Antibody Fv variants against a DUF4258 domain-containing protein

The target is a DUF4258 domain-containing protein from a Candidatus Aenigmatarchaeota archaeon.

Target sequence: MEIEYSYHAKTEIAKRELSKSQIEDVLKGPDKILDGKDGRKIAQKVIGKYLLRVIYEKEGNAYKVITAYYSKPERYG

Starting Fv, with each chain numbered sequentially: VH: QVQLQQSGAELVRPGASVTLSCKASGYSSTLYYIHWVKQTPVHGLEWIGTIDLEEGEAAYNQKFKGKAILTAGKSSSTAYMELRSLTSEDSAVYYCTGRLAFETYWGQGTLVTVSA VL: DVVMTQTPLSLPVSLGDQASISCRSSQSLIDDLGENGLHWYLQKPGQSPNLLIYKGKNLDSGVPDRFSGSGSGTDFTLKISRVEAEDLGVYFCSQYYTIQKTFGGGTKLEIK

Backbone model:
Amino acid sequence: MEIEYSYHAKTEIAKRELSKSQIEDVLKGPDKILDGKDGRKIAQKVIGKYLLRVIYEKEGNAYKVITAYYSKPERYG
Amino acid sequence: QVQLQQSGAELVRPGASVTLSCKASGYSSTLYYIHWVKQTPVHGLEWIGTIDLEEGEAAYNQKFKGKAILTAGKSSSTAYMELRSLTSEDSAVYYCTGRLAFETYWGQGTLVTVSA
Amino acid sequence: DVVMTQTPLSLPVSLGDQASISCRSSQSLIDDLGENGLHWYLQKPGQSPNLLIYKGKNLDSGVPDRFSGSGSGTDFTLKISRVEAEDLGVYFCSQYYTIQKTFGGGTKLEIK
Repeated sequence: MEIEYSYHAKTEIAKRELSKSQIEDVLKGPDKILDGKDGRKIAQKVIGKYLLRVIYEKEGNAYKVITAYYSKPERYG
Repeated sequence: QVQLQQSGAELVRPGASVTLSCKASGYSSTLYYIHWVKQTPVHGLEWIGTIDLEEGEAAYNQKFKGKAILTAGKSSSTAYMELRSLTSEDSAVYYCTGRLAFETYWGQGTLVTVSA
Repeated sequence: DVVMTQTPLSLPVSLGDQASISCRSSQSLIDDLGENGLHWYLQKPGQSPNLLIYKGKNLDSGVPDRFSGSGSGTDFTLKISRVEAEDLGVYFCSQYYTIQKTFGGGTKLEIK
């Protein structure tokens, strides 16, 4: 699995104070994968009492993280 | 559930240095950033900088570069701030604060008094 | 840096009054999810700041519903519909939209 981050993703990770290691854990073992906008995918996993959502594009085994954020579990799952 | 416990008050002389600590407990394995904030009556709340507890890298407010040095104890979930070359202008309450998802956590504050 | 301008600096009230505090940012705080990166805090004497409102309008757990937040982008308002003694203290807005965190100058809510 090759994982890279867009410029937007790097910025949002810093602003939201997210862990890259947890984002990568979500991509490797998501609870759900959903379709997002513009052909993107959403991997999500419950971590503690919150849902971590990772929006990405996939080409073969290459993953490009576009953004990520926490949400409340009841909203998506 | 996450608690930030700061080190005790400091009474120090001008020109000395002091190191303050901020220990995260509870769900501390998921708190990845600690911010340091200075509070004085004149300037209110000022962000000093942020330490990444996972990677040990810090970002600083330009005003505090050279004054503050932020480090992390990776295995202890502890953030440290060294204040160098103390002057009376460094007398303040210093807070650590962190955010996890929608929750915000503040330490109790550490009073630093610089007195000749 | 994002400059946060808070008004008024002092807000004298009688208990039971409505109070309104304004916070203005030098740039829009709307993120890529359409949410505002702004918090409101209350700091009582001898205490650390306590979160009241996150993302401009959302009450933190346990905060009474006499508090409300409104506004978007650059202009934000905190309202207290009926001031109680426990509400006295200094209110701060804070932006978390950028890595460089900045705070409003504070509003002291006090008995006139």

All structures and binding changes here were computed by a structure prediction model, not measured.

1. The edit L:Y54W was predicted to be harmless, with no clear gain. (L: and H: mark the binder's light and heavy chains; unprefixed residues are the target's.) This framework tyrosine had only grazed K72, and the larger tryptophan packed against it. Elsewhere, H:R99 lost its hydrogen bond to the K15 backbone, so the changes may have offset each other. The starting design remained the current lead.

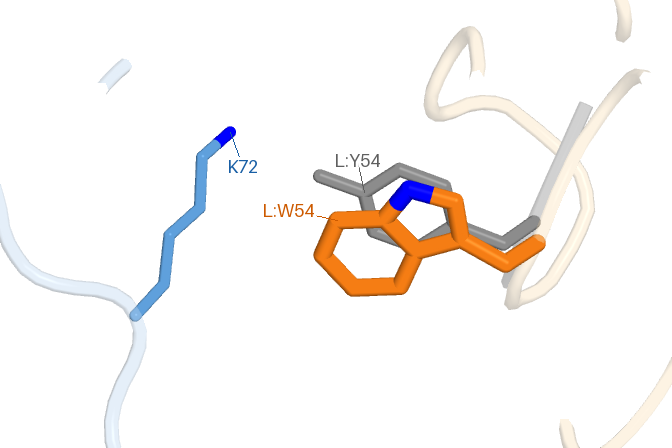
L:Y54W beside target K72, with the old side chain in gray, the new one in orange and target residues in blue. Dashes in these pictures mark polar contacts in a single prediction; the text follows the consensus of the predictions, so the two can differ.

2. H:T30N and L:Y97W together left predicted binding about the same. In CDR-H1, asparagine formed a hydrogen bond to Q22, which threonine had hardly reached. In CDR-L3, tryptophan stayed as marginal to K15 as tyrosine had been. A polar contact at an interface edge may gain little over contact with water. Neither edit was kept.

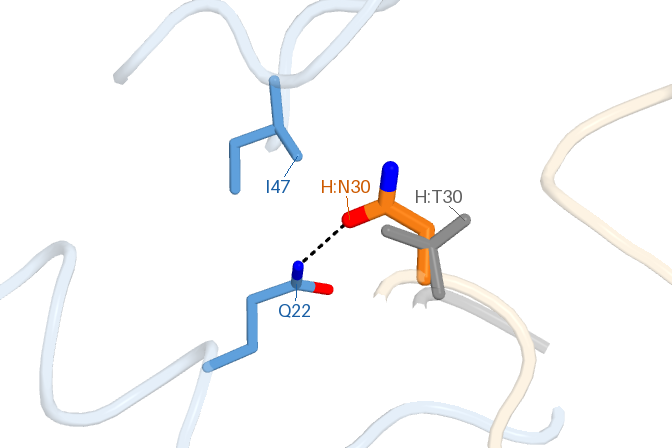
H:T30N with target Q22 and I47.

3. L:Y97W alone came out level with the current lead in the prediction. This time the tryptophan did pack against K15, and H:R99 gained a hydrogen bond to the R16 backbone. An indole can lie along the hydrocarbon part of a lysine, but the added contact brought no evident benefit, and the edit was dropped.

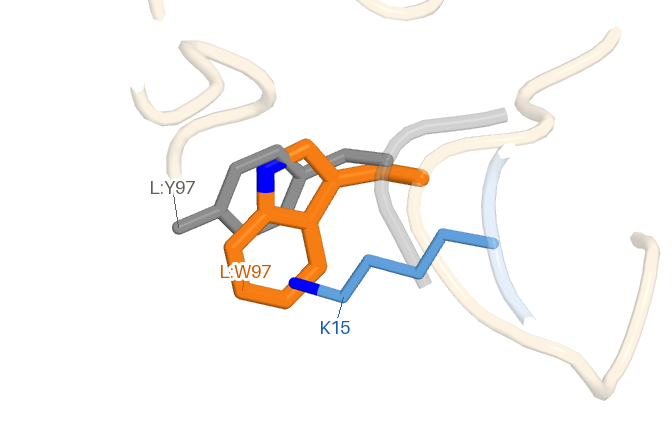
L:Y97W with target K15.

4. H:Y33W, in CDR-H1, was predicted to improve binding. The tyrosine had packed on E17 and hydrogen-bonded to the L18 backbone. Tryptophan preserved those contacts and extended over I13 and A14, so its broader ring probably covered this nonpolar helix surface better. H:E54 also settled against S19, L:I99 reached K15, and the H:R99 backbone bonded to E17, while L:D32 stopped packing on H8. This mutant became the current lead.

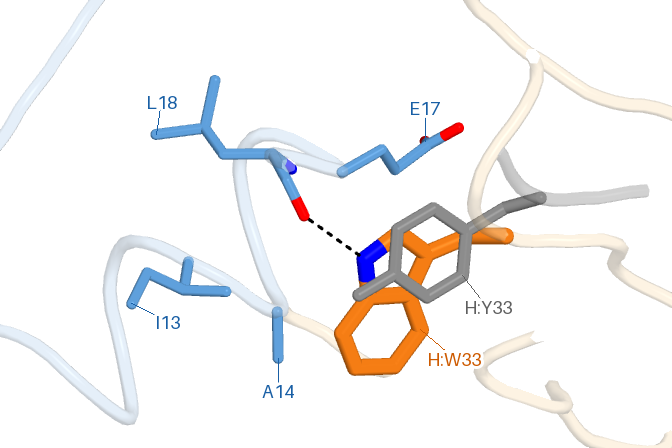
H:Y33W with target I13, A14, E17 and L18.

5. L:Y97H came out ahead in the prediction. In the current lead, this CDR-L3 tyrosine had made a hydrogen bond to K15 through its backbone. The smaller histidine had almost no contact with K15, and L:I99 no longer packed on that lysine either. Since contacts were only lost, they do not explain the gain. The edit was carried forward alongside H:Y33W.

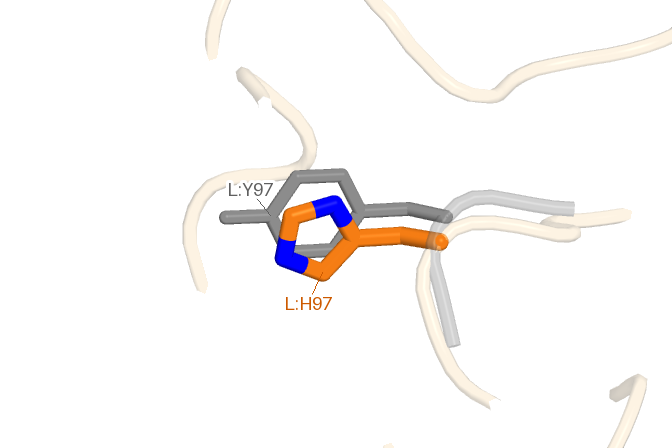
L:Y97H, with no target residue close enough to be drawn.

6. L:D32T, in CDR-L1, made no appreciable difference to predicted binding. The aspartate had formed a hydrogen bond to H8 and a salt bridge to R16, but also sat near the negative charge of E12. Neutral threonine only brushed E12 and R16, while L:I99 regained its packing on K15. Relief of the repulsion may have balanced the lost attraction. The aspartate stayed.

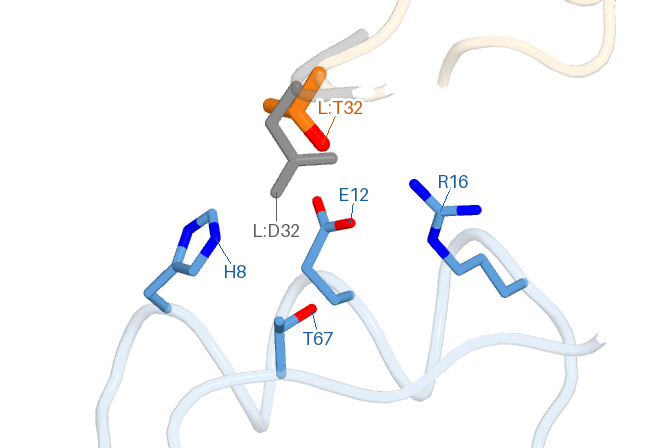
L:D32T with target H8, E12, R16 and T67.

7. H:Y32F was predicted to be harmless. Removing the hydroxyl from this CDR-H1 tyrosine ended its hydrogen bond to Q22, while the ring still rested on S19 and Q22. As with H:T30N, bonding to Q22 seemed to matter little. The current lead was unchanged.

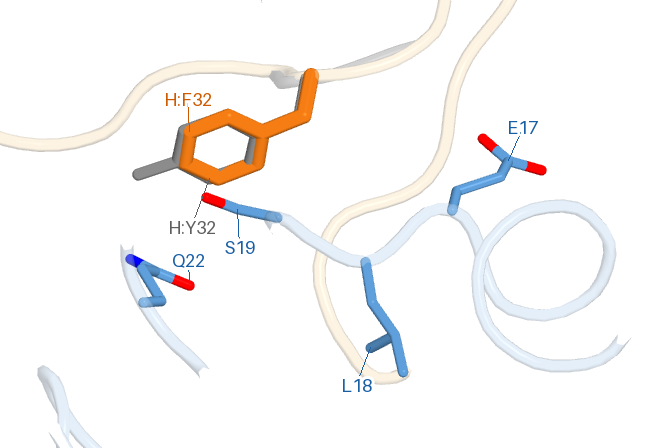
H:Y32F with target E17, L18, S19 and Q22.

8. H:E54Q combined with H:F102L was predicted to impair binding severely. In CDR-H2, glutamine kept the glutamate's hydrogen bonds to S19 and S21 but lost its packing on S19 and its bond to the K20 backbone. In CDR-H3, leucine retained the phenylalanine's packing on Y50 and S71 and added Y70. H:E55 gained a salt bridge to K20, but H:R99 lost both its bond to the K15 backbone and its salt bridge to E17. This mutant alone could not show which edit was responsible, and both were discarded.

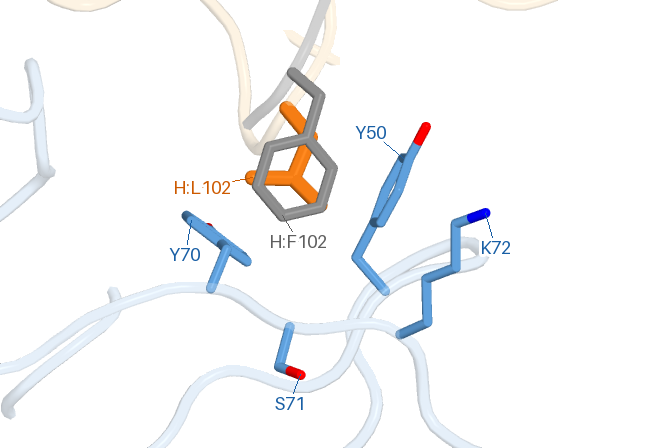
H:F102L, one of the paired edits, with target Y50, Y70, S71 and K72.

9. H:W33S came out far behind in the prediction. Serine still touched E17 but gave up the packing on I13 and A14 and the hydrogen bond to the L18 backbone. The H:R99 salt bridge to E17 also disappeared. With tryptophan ahead of tyrosine and serine well behind tryptophan, the site appeared to need a large ring that could both cover the helix and bond to the target backbone. Tryptophan was retained.

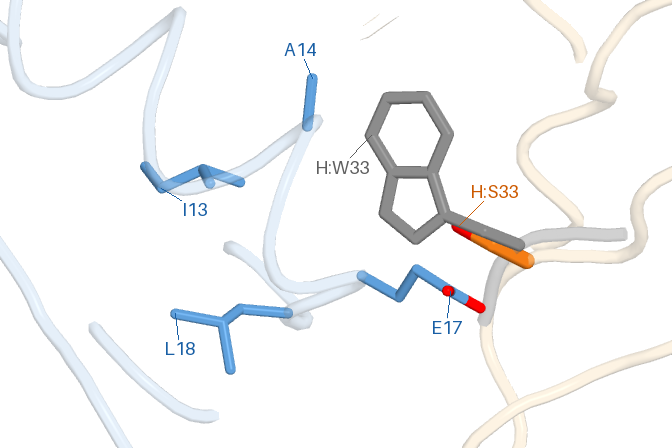
H:W33S with target I13, A14, E17 and L18.

10. H:F102V was on a par with the current lead by the score. The smaller valine held on to Y50 but no longer reached S71. Elsewhere, L:I99 packed on K15 and L:D32 lost its hydrogen bond to H8. Nonpolar contact with Y50 apparently sufficed here without an aromatic ring. The edit was not adopted.

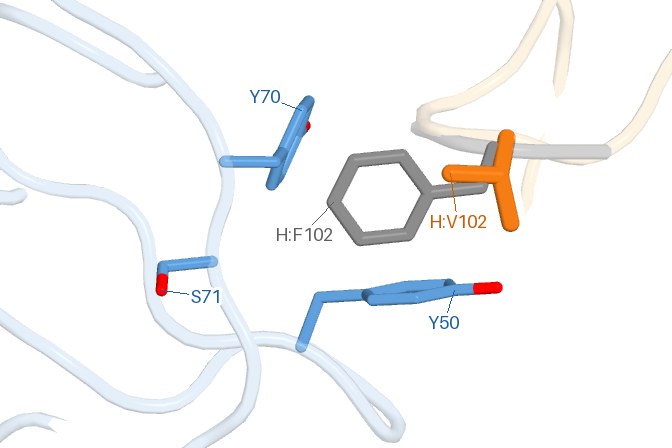
H:F102V with target Y50, Y70 and S71.

11. H:Y32D was predicted to destabilize the complex. Aspartate packed on S19 and hydrogen-bonded to it, but lost all contact with Q22, and H:E54 stopped packing on S19. New contacts from H:H35 to E17, H:E55 to K20 and H:F102 to Y70 did not compensate. A plausible cause was the added negative charge, placed close to H:E54, which also bonded to S19. The edit was rejected.

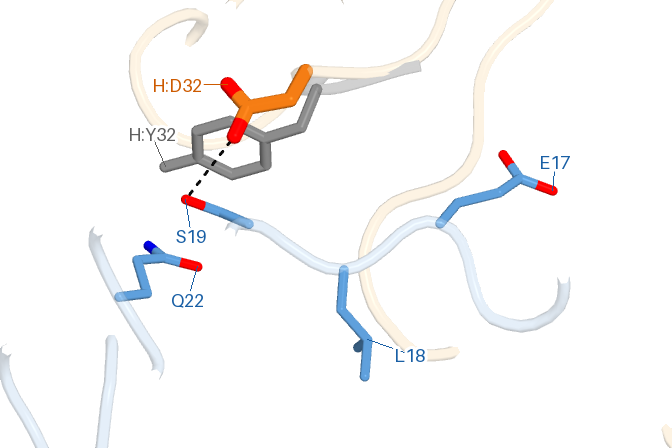
H:Y32D with target E17, L18, S19 and Q22.

12. H:Y32S left predicted binding essentially unchanged. Serine also lost Q22, but packed on S19 and formed a hydrogen bond to the L18 backbone. H:W33 slipped off I13, while H:H35, H:F102 and L:I99 gained packing on E17, Y70 and K15, respectively. That a small neutral residue was tolerated suggested that aspartate had suffered from its charge more than from the missing ring. Tyrosine remained in the current lead.

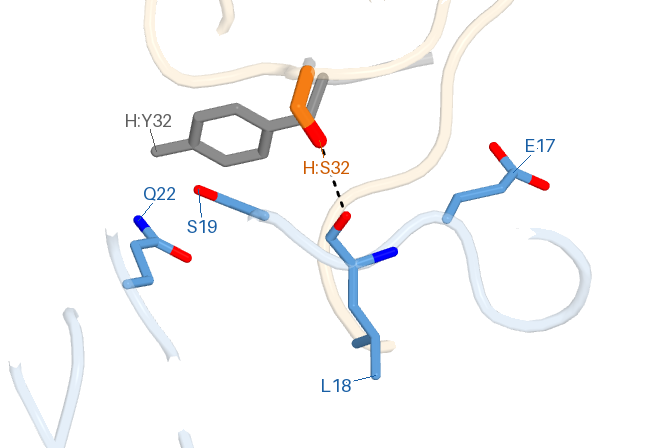
H:Y32S with target E17, L18, S19 and Q22.

13. H:F102L on its own was predicted to be harmless. Leucine again kept the packing on Y50 and S71 and reached Y70, with no other contacts changing. The large drop in mutant 8 therefore probably came from H:E54Q, or from the combination. A carboxylate accepts hydrogen bonds more strongly than an amide, which may suit the hydroxyls and backbone of S19, K20 and S21. The leucine was not kept.

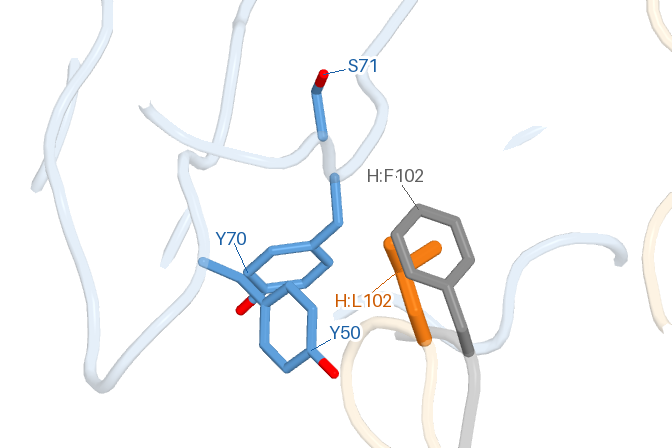
H:F102L with target Y50, Y70 and S71.

14. H:G98N with L:D31S was markedly inferior by the score. The glycine at the base of CDR-H3 had barely reached E17, and asparagine made no stable target contact. In CDR-L1, serine lost the aspartate's salt bridge to R16 and formed nothing in its place. H:W33 lost I13 and the H:R99 backbone lost its bond to E17, although H:H35 and H:F102 gained packing on E17 and Y70. The missing charge pair, a loop distorted by replacing glycine, or both could have been responsible. Neither edit was carried forward.

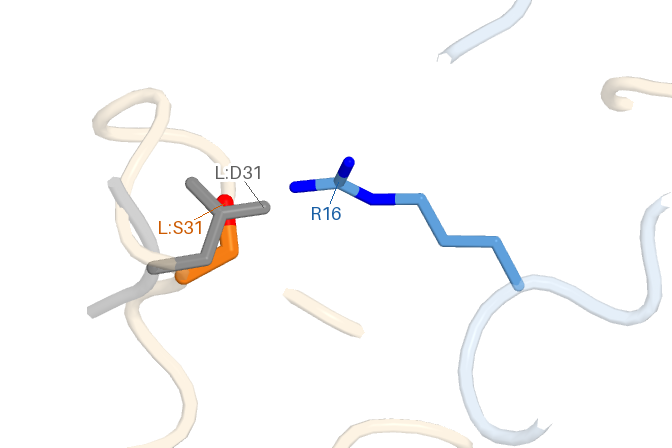
L:D31S, one of the paired edits, with target R16.

15. H:L100Y with L:I99V was predicted to stabilize the complex. The CDR-H3 leucine had scarcely touched Y70, whereas tyrosine packed on Y50 and Y70 and hydrogen-bonded to the backbone of I47 and K49. A ring tipped with a hydroxyl seemed well matched to this aromatic patch bordered by backbone polar groups. In CDR-L3, valine kept the isoleucine's packing on A14 and added K15, and elsewhere H:E55 gained a salt bridge to K20. The tyrosine changed the contacts most, but neither edit was tested alone, so the gain belonged to the pair. Both were kept.

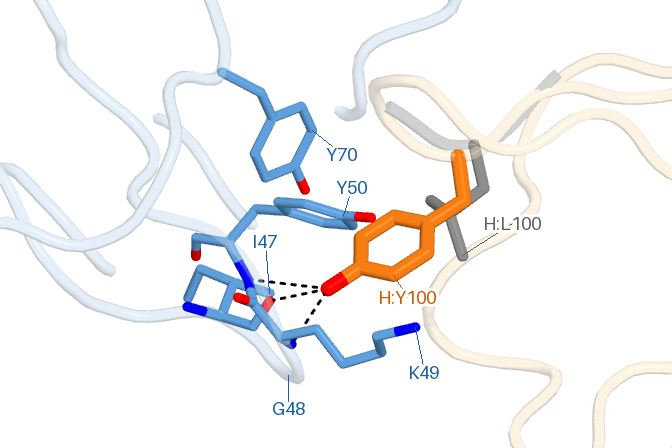
H:L100Y with target I47, G48, K49, Y50 and Y70.

Mutant 15 was the best design overall, carrying H:Y33W, H:L100Y, L:Y97H and L:I99V. It came out far ahead of the start in the prediction, and its interface was modelled with confidence.

Final sequence: VH: QVQLQQSGAELVRPGASVTLSCKASGYSSTLYWIHWVKQTPVHGLEWIGTIDLEEGEAAYNQKFKGKAILTAGKSSSTAYMELRSLTSEDSAVYYCTGRYAFETYWGQGTLVTVSA VL: DVVMTQTPLSLPVSLGDQASISCRSSQSLIDDLGENGLHWYLQKPGQSPNLLIYKGKNLDSGVPDRFSGSGSGTDFTLKISRVEAEDLGVYFCSQYHTVQKTFGGGTKLEIK

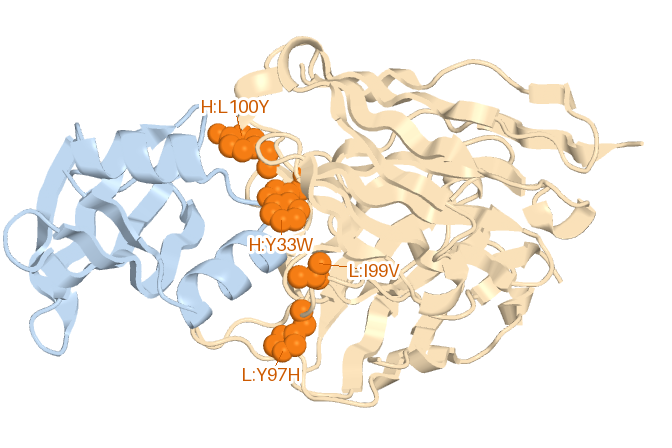
The final complex, with the target in pale blue, the binder in pale orange and side chains that differ from the start as orange spheres.

For this target, the predictions favored a binder that gripped two neighboring surfaces. Along I13 to S21, the clearest preference was for tryptophan at H:33, covering A14 and E17 and bonding to the L18 backbone. H:H35, H:R99 and L:K101 supplied polar and positive partners for E17, though none was varied. Acidic side chains met the rest of this stretch: H:E54 at S19 to S21, H:E55 at K20 and L:D31 at R16. On the second surface, around Y50 and Y70, the favored design placed tyrosine at H:100, with H:A101 and H:F102 packing beside it and H:E103 pairing with K49. In CDR-L3, histidine was preferred at L:97 for unclear reasons, and valine at L:99 was favored together with the H:100 tyrosine.

The predictions allowed phenylalanine, leucine or valine at H:102, and tyrosine, phenylalanine or serine at H:32. They gave no reward for tryptophan at L:54 or L:97, or for hydrogen bonds to Q22. They argued against a small residue at H:33, aspartate at H:32 and, probably, removing the charge at H:54. Replacing H:G98 and L:D31 together was also strongly disfavored, so both are best preserved until tested separately.